The target is the flagellar biosynthesis protein FliZ from Enterobacterales.

Target sequence: MPLTPFPSSPAGRRPLSRYLKDFKHAQCCCSHCGRPLDRISLVLDGTLLNRARQAQMERLIDAAGWAALQQGLLALCRFCSDVYCHAQSSRFDIMGFKQYLCEQTDMRHSSIREYVVRLRRLDELLARHTPPSAAYGDLSDRWLAALPQCSQNNYRIALRKYQQYLQFAQAA

Starting minibinder: SMTDDELFENFLELLFSGLIEEFHNFNKKQGLKGVVFAEGEIHLYLEEFEEAYIKFIEWRAKQ

Modelled complex:
């Protein structure tokens, strides 16, 4: 007579710490620049931090809960992490822009993150290849033209959203 | 010195034990990096975490 196996744990439920360790070990390249990594910086969106703490207090999180939290995670090389986490930019008010998108729009956090990342990438690109300047429009089109068309449009949309922020900030 | 896996496990202990905010405040006051809170995000710098973590543990042991 075959032995009845023990009931398995609920499908997809695991400690959050285990998901995070597996995520970290699976990362081999910077999410931003694609370069291989010796060491990794991890960014966790703080709007998800309370959910992460609740999931740990409940001991287990399912695959759907992890997928939602994973949208708030980035694995970055040191250079990209420094660019991403610094609020100051020579050309953009990144922190004010992020706050504006969070408070004055109904954008999903993943969309806000992508617009912020694109402005930080553009600021880094311009800083490498031009002297610091407030005239980002004069030079950004030149560098954008070297990208695939869909990438160019995504950057132009981010710049348009930034202009909307500047108009909002001036009216305040 | 600690391996990256050991450093990451110590970070998870700070995160889930509720000490991560105290650790951040300690780092800010000492001019250290290891974890940075920016715009509601947590940034973990493994390269600098070990020094910050050791100093934090030593500081807490004296309290």
């Amino acid at each position: 007579m075959p032995l009845t196996p023990f009931p398995s744990s609920p499908a997809g439920r695991r400690p959050l710490s285990r998901y995070l360790k597996d995520f970290k070990h699976a990362q081999c390249c910077c999410s931003h620049c694609g370069r291989p990594l010796d060491r990794i910086s991890l960014v966790l969106d703080g709007t998800l931090l309370n959910r992460a703490r609740q999931a740990q207090m409940e001991r287990l999180i399912d695959a759907a809960g992890w997928a939602a939290l994973q949208q708030g995670l980035l694995a970055l090389c040191r250079f990209c992490s420094d660019v991403y986490c610094h609020a100051q930019s020579s050309r953009f008010d990144i922190m004010g822009f992020k706050q504006y998108l969070c408070e004055q729009t109904d954008m999903r956090h993943s969309s806000i993150r992508e617009y912020v990342v694109r402005l930080r990438r553009l600021d880094e690109l311009l800083a490498r290849h031009t002297p610091p300047s407030a005239a980002y429009g004069d030079l950004s089109d030149r560098w954008l033209a070297a990208l695939p068309q869909c990438s160019q449009n995504n950057y132009r949309i981010a710049l348009r959203k930034y202009q909307q922020y500047l108009q909002f900030a001036q009216a305040a | 010195s600690m391996t990256d896996d050991e450093l990451f496990e110590n970070f998870l202990e700070l995160l889930f034990s509720g000490l991560i905010e105290e650790f951040h405040n300690f780092n800010k006051k000492q001019g250290l990096k290891g974890v940075v809170f920016a715009e509601g995000e947590i940034h973990l710098y493994l390269e600098e975490f070990e020094e910050a973590y050791i100093k934090f543990i030593e500081w807490r042991a004296k309290q």

Every structure and every statement about binding here comes from prediction, not measurement.

## Variant 1: Glu48 to Trp

For Glu48 to Trp, in the binder's third helix, the model expects binding to fall. Neither this variant nor the starting design can be placed reliably on FliZ, so contacts cannot explain the difference. The starting design remains the parent sequence, the best so far and the base for the next edit.

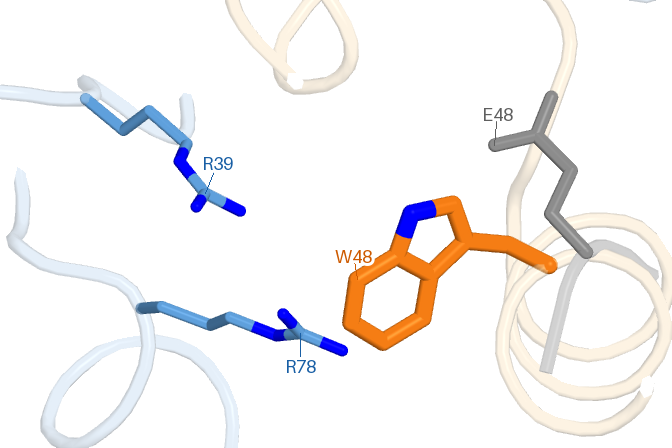
Glu48 to Trp near target Arg39 and Arg78, with the old binder laid onto the new pose, the old side chain gray, the new one orange and target residues blue. In every panel, a dashed line is a polar contact in that particular model; the text goes by what most predictions agree on, which may be fewer bonds.

## Variant 2: Glu47 to Asp

Glu47 to Asp, when placed in the parent sequence, shifts predicted binding favorably. The binder now takes a defined position, with Asp47 of its third helix resting against target Arg39 and forming a salt bridge with Arg78. The shorter side chain keeps the negative charge and may, in this background, present it better to these arginines. Asp47 is carried forward.

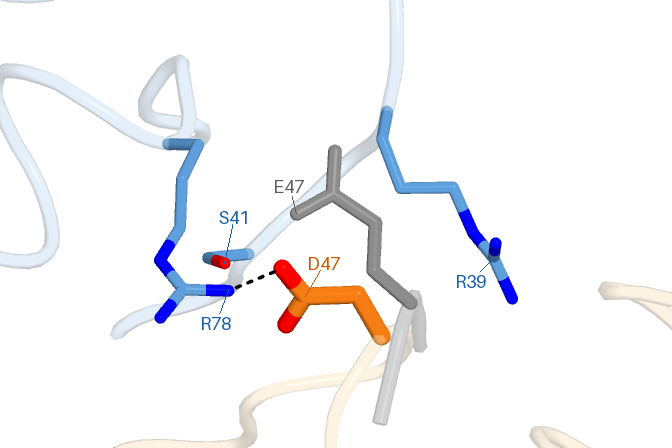
Glu47 to Asp, with target Arg39, Ser41 and Arg78.

## Variant 3: Leu44 to Gly

According to the structural model, Leu44 to Gly decreases binding. In the parent sequence, this second-strand leucine lies against target Leu42, and their backbones share a hydrogen bond. With glycine, the complex becomes uncertain. Glycine can make the same backbone bond, but its flexibility probably undermines the strand that presents it.

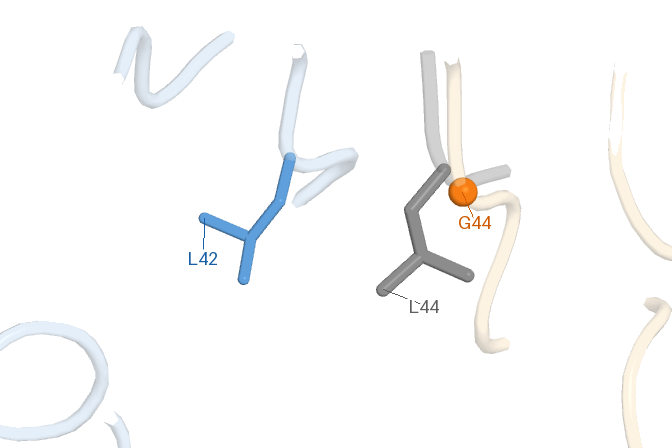
Leu44 to Gly, beside target Leu42.

## Variant 4: Tyr45 to Glu and Glu48 to Lys

If the binder is given Tyr45 to Glu and Glu48 to Lys, it is expected to bind worse. Beforehand, Tyr45 of the second strand only grazes target Ser41 and Ser81, while Glu48 forms a salt bridge with target Arg78. The variant has no dependable placement. Repulsion between lysine and arginine is a plausible cause, although the two edits cannot be separated.

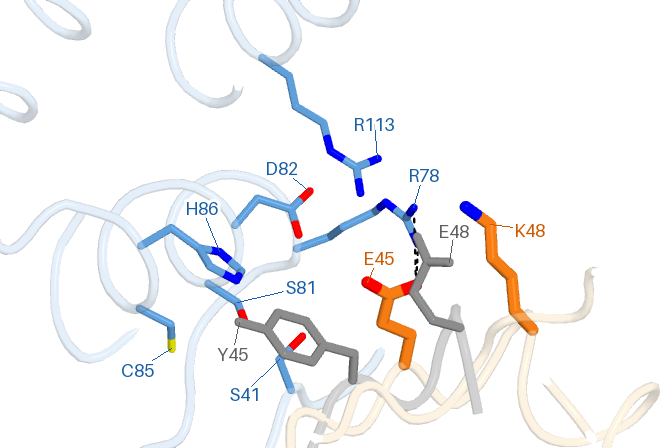
Tyr45 to Glu and Glu48 to Lys, with target residues including Ser41, Arg78 and Ser81.

## Variant 5: Val36 to Ala and Leu44 to Ser

If Val36 to Ala and Leu44 to Ser are applied, predicted binding goes down. Binder Val36, in the first strand, has no lasting target contact in the parent sequence, whereas binder Leu44 pairs with the backbone of target Leu42. The edited binder finds no settled position. Both edits remove hydrophobic bulk from strands, and either could loosen the sheet.

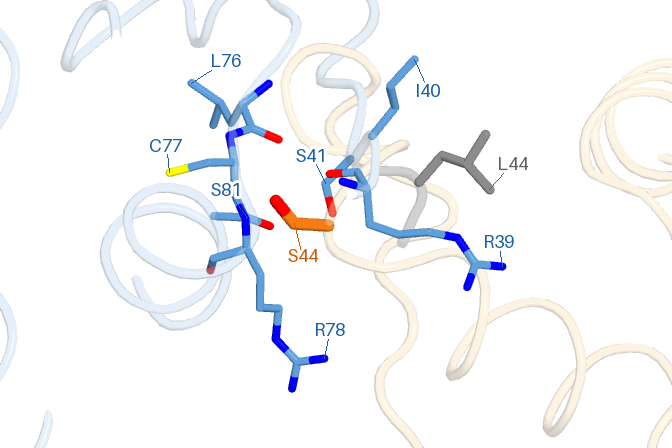
Leu44 to Ser, with the variant laid onto the earlier pose near target Arg39, Ile40, Ser41 and Arg78.

## Variant 6: Leu12 to Ser and Glu21 to Gln

For Leu12 to Ser with Glu21 to Gln, the model expects binding to rise sharply. Leu12, in the first helix, lies against target Ser17, Leu20 and Lys21; serine instead hydrogen-bonds to the Ser17 backbone. In the second helix, Glu21 touches target Leu49 and pairs with Arg53, while glutamine holds no consistent contact.

Elsewhere, binder Asp4 leaves target Arg39 for Lys24 and His25, and binder Asp5 moves from target Lys24 to Lys21. A better seating of the first helix may explain the gain, though neither edit can be credited alone. Both join the parent sequence.

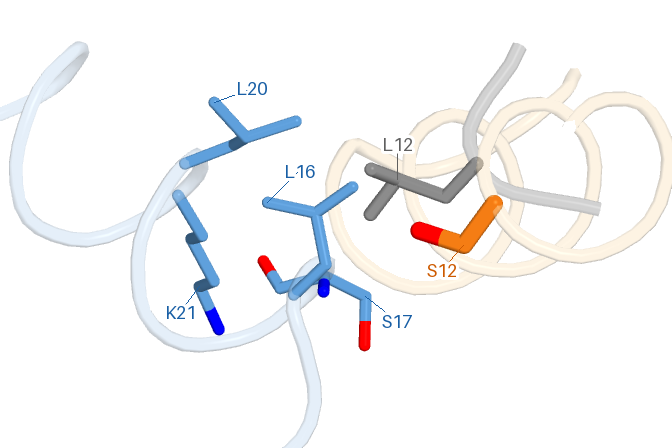
Leu12 to Ser, with target Leu16, Ser17, Leu20 and Lys21.

## Variant 7: Asp47 to Glu

Asp47 to Glu, when placed in this parent sequence, leaves predicted binding about where it was. Aspartate forms salt bridges with target Arg39 and Arg78. Glutamate loses these but stays against Arg39 and hydrogen-bonds to the backbone of target Ile40, apparently an even trade. The earlier advantage of aspartate thus seems to depend on the surrounding sequence. Asp47 stays.

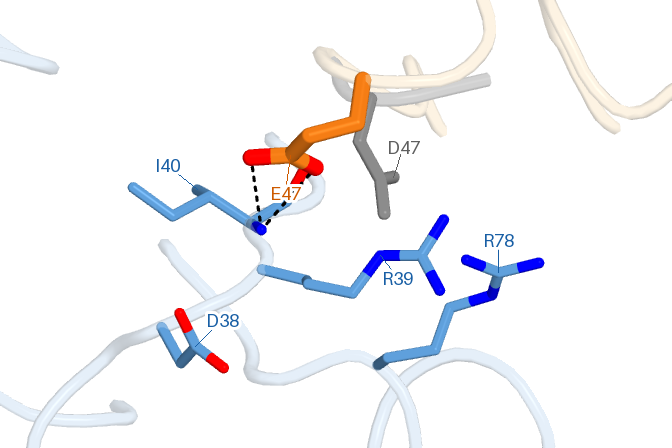
Asp47 to Glu, with target Asp38, Arg39, Ile40 and Arg78.

## Variant 8: Phe8 to Glu

According to the structural model, Phe8 to Glu greatly decreases binding. From the first helix, the phenyl ring nestles among target Ser17, Leu20, Lys21, Lys24 and Leu42. With glutamate, no reliable complex emerges. Despite its lysines, this patch seems to need a nonpolar partner for the leucines and for the hydrocarbon stems of the lysines themselves.

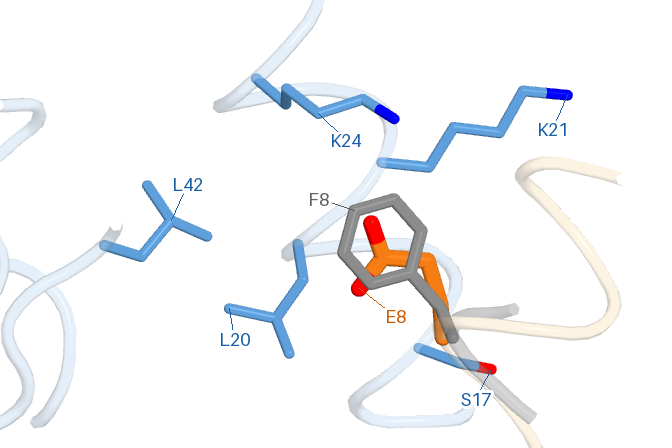
Phe8 to Glu, with target Ser17, Leu20, Lys21, Lys24 and Leu42.

## Variant 9: Phe16 to Asp and His43 to Val

Given Phe16 to Asp and His43 to Val, the binder is predicted to bind better. Phe16, in the first helix, leans on target Leu16, Arg53 and Arg59; aspartate answers the charge of both arginines with salt bridges. In the second strand, valine keeps histidine's contacts with target Val43 and Cys85 but gives up Tyr84 and a hydrogen bond to Ser81. Binder Glu41 gains a hydrogen bond to target Tyr84, and binder Tyr45 trades its hydrogen bond to target Ser81 for packing.

Charge pairing and valine's preference for strands may both contribute. The two edits are carried forward together.

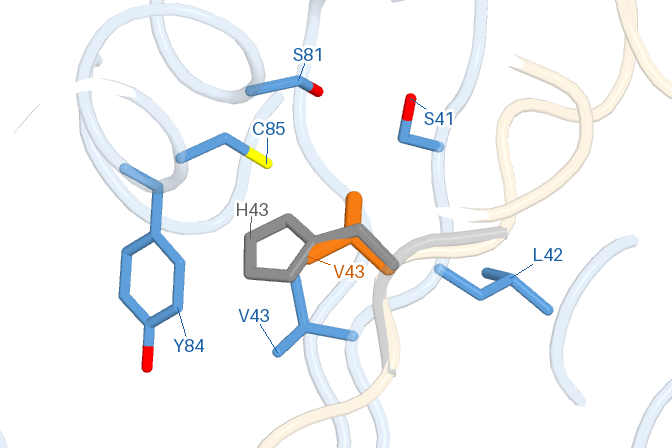
His43 to Val, with target residues including Val43, Ser81, Tyr84 and Cys85.

## Variant 10: Phe8 to Tyr and Leu44 to Glu

If Phe8 to Tyr and Leu44 to Glu are applied, computed binding goes down steeply. In the parent sequence, Phe8 covers the patch around target Leu20 and binder Leu44 pairs with target Leu42; the variant cannot be positioned with confidence. A hydroxyl in a nonpolar site or a charge on the pairing strand could be responsible, alone or together.

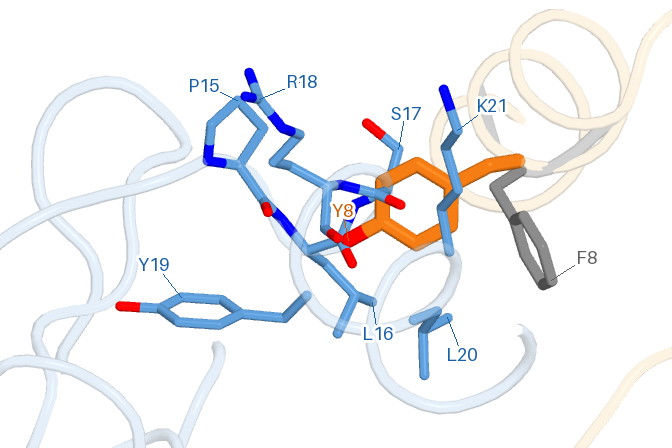
Phe8 to Tyr, with the variant laid onto the earlier pose near target Ser17, Leu20 and Lys21.

## Variant 11: Gly40 to Ser

For Gly40 to Ser, the model expects binding to hold. Either residue, in the loop between the binder's strands, makes a backbone hydrogen bond with target Gly46. Serine also touches target Met95, and binder Asp47 settles against target Arg39, without evident benefit. The parent sequence keeps glycine.

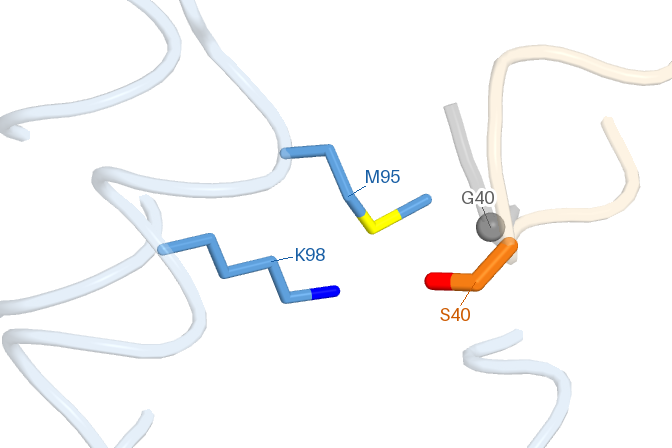
Gly40 to Ser, with target Met95 and Lys98.

## Variant 12: Glu41 to Lys and Asp47 to Glu

Glu41 to Lys and Asp47 to Glu, placed together in the parent sequence, leave modelled binding essentially unchanged. Glu41, in the second strand, bonds with target Lys98 and Tyr84 but sits near the like charge of Asp45. Lysine pairs with Asp45 instead and still lies against target Val43 and Tyr84.

Glu47 again exchanges salt bridges for the backbone of target Ile40, while binder Glu39 leaves target Met95 and Arg120 for Gln88. Gains and losses appear to cancel, and neither edit is kept.

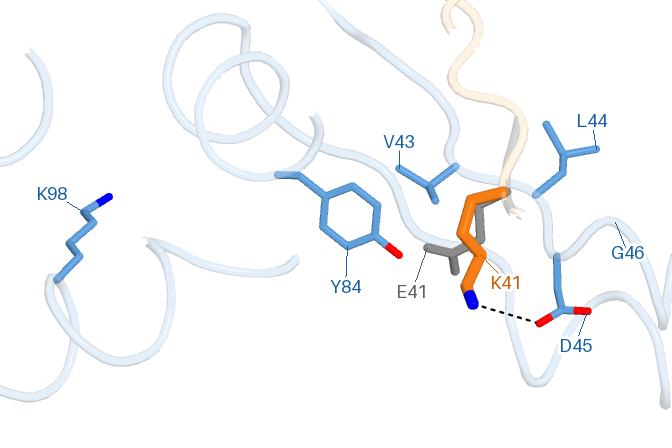
Glu41 to Lys, with target residues including Val43, Asp45, Tyr84 and Lys98.

## Variant 13: Glu39 to Lys and Glu48 to Asp

According to the structural model, Glu39 to Lys with Glu48 to Asp leaves binding largely unaffected. In the binder's loop, Glu39 touches target Ile94 and Met95 and pairs with Arg120, whereas lysine rests on Gln88. Asp48 preserves glutamate's salt bridges with target Arg39 and Arg78, although binder Asp47 loses its own to Arg78. The loop's salt bridge appears dispensable, and the parent sequence stands.

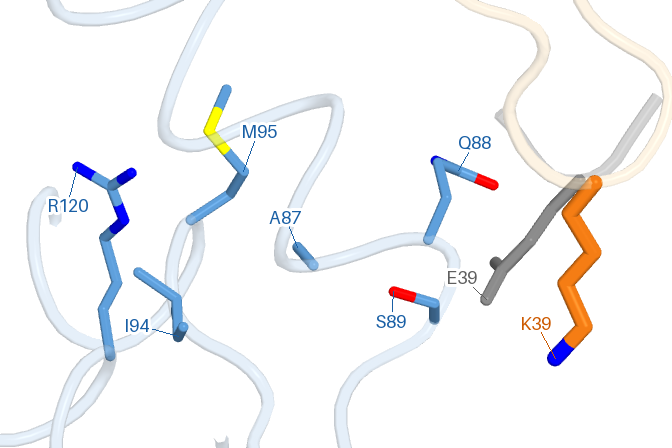
Glu39 to Lys, with target residues including Gln88, Ile94, Met95 and Arg120.

## Variant 14: Asp4 to Trp and Ala38 to Ile

If the binder is given Asp4 to Trp and Ala38 to Ile, it is expected to bind far worse. Asp4, in the first helix, makes a salt bridge with target Lys24 and a hydrogen bond with His25; tryptophan lies instead on Ser17 and Leu20. In the first strand, isoleucine extends alanine's contact with target Cys85 to Tyr84 and Gln88.

The whole binder shifts: its Asp5 loses target Lys21, and its Phe8 leaves target Ser17 and meets Ala52 and Gln56. Tryptophan may compete for the Phe8 site, though a role for isoleucine cannot be excluded.

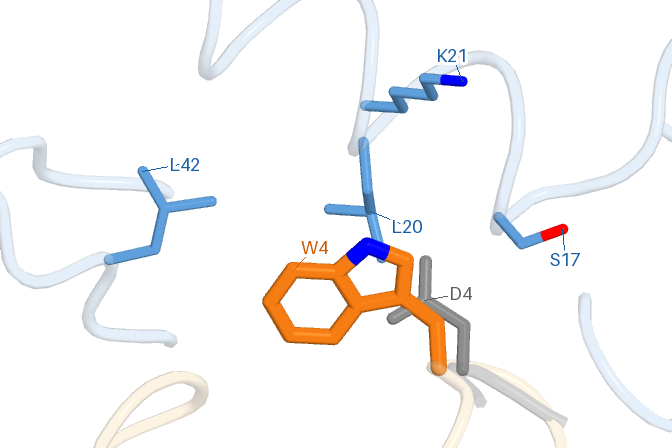
Asp4 to Trp, with the old binder laid onto the new pose near target Ser17, Leu20, Lys21 and Leu42.

## Variant 15: Tyr45 to Met

If Tyr45 to Met is applied, predicted binding stays flat. Tyrosine lies against target Arg78, Ser81 and Cys85 and hydrogen-bonds to Asp82. Methionine retains only the Cys85 contact, which suggests that a nonpolar chain suffices without the ring or hydroxyl. Tyr45 is retained.

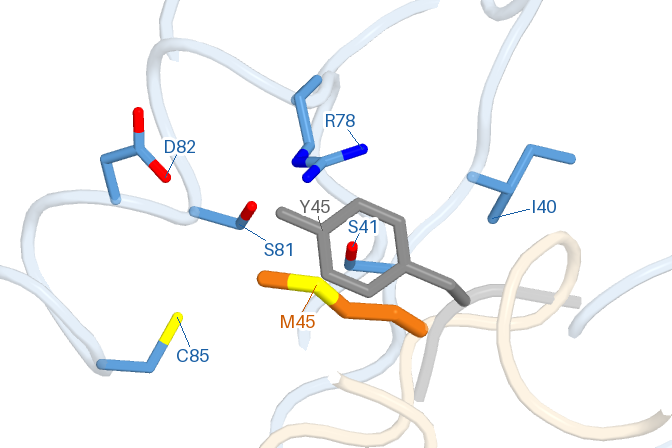
Tyr45 to Met, with target residues including Arg78, Ser81, Asp82 and Cys85.

## Variant 16: Leu44 to Ile

For Leu44 to Ile, the model expects binding to hold steady. The backbone bond to target Leu42 persists, and isoleucine picks up a contact with target Leu44 as binder Phe11 loses one. Together with the glycine, serine and glutamate variants, this suggests a need for a hydrophobic residue that supports the strand. The edit is not adopted.

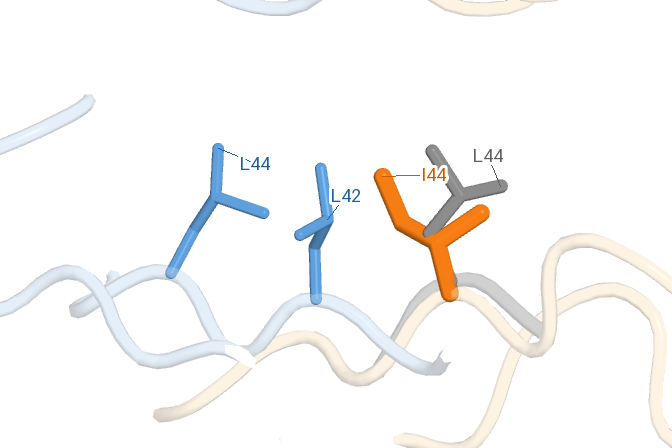
Binder Leu44 to Ile, with target Leu42 and Leu44.

## What FliZ asks of a binder

The best design overall is variant 9, which carries Leu12 to Ser, Phe16 to Asp, Glu21 to Gln, His43 to Val and Glu47 to Asp. Its interface is confidently modelled, and its predicted binding is far better than that of the start.

Final sequence: SMTDDELFENFSELLDSGLIQEFHNFNKKQGLKGVVFAEGEIVLYLDEFEEAYIKFIEWRAKQ

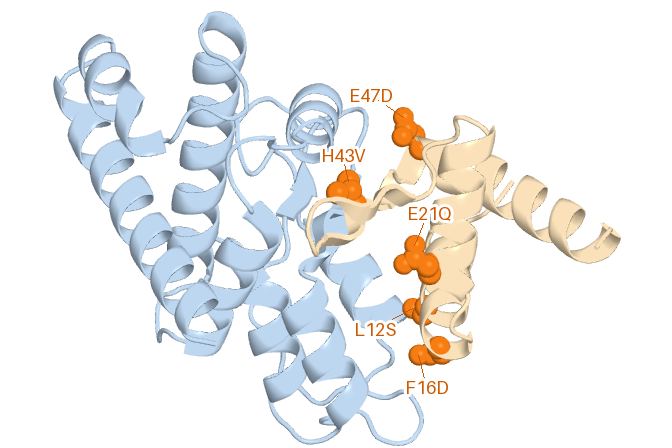
The whole final complex, with the target pale blue, the binder pale orange and side chains that differ from the start as orange spheres.

The predictions favor a binder whose backbone, at positions 40, 42, 44 and 46, pairs with target Gly46, Leu44, Leu42 and Ile40. Along this stretch they favor leucine or isoleucine at binder position 44 and accommodate valine at 43. On the first helix, they favor phenylalanine at 8 against the patch around target Leu20.

Around this core, the preferred designs meet basic target residues with acidic ones: Asp4 for Lys24, Asp16 for Arg53 and Arg59, and acids at 47 and 48 for Arg39 and Arg78, with aspartate the safer choice at 47. Ser12 with Gln21, and Asp16 with Val43, are supported only as pairs. Binder positions 39, 40, 41 and 45 tolerate some change.

The predictions argue against a charge at 8, glycine at 44 and tryptophan at 48. Less certainly, because these come in paired edits, they also disfavor polar residues at 44, tyrosine at 8, alanine at 36, glutamate at 45, lysine at 48 and added bulk at 4 or 38.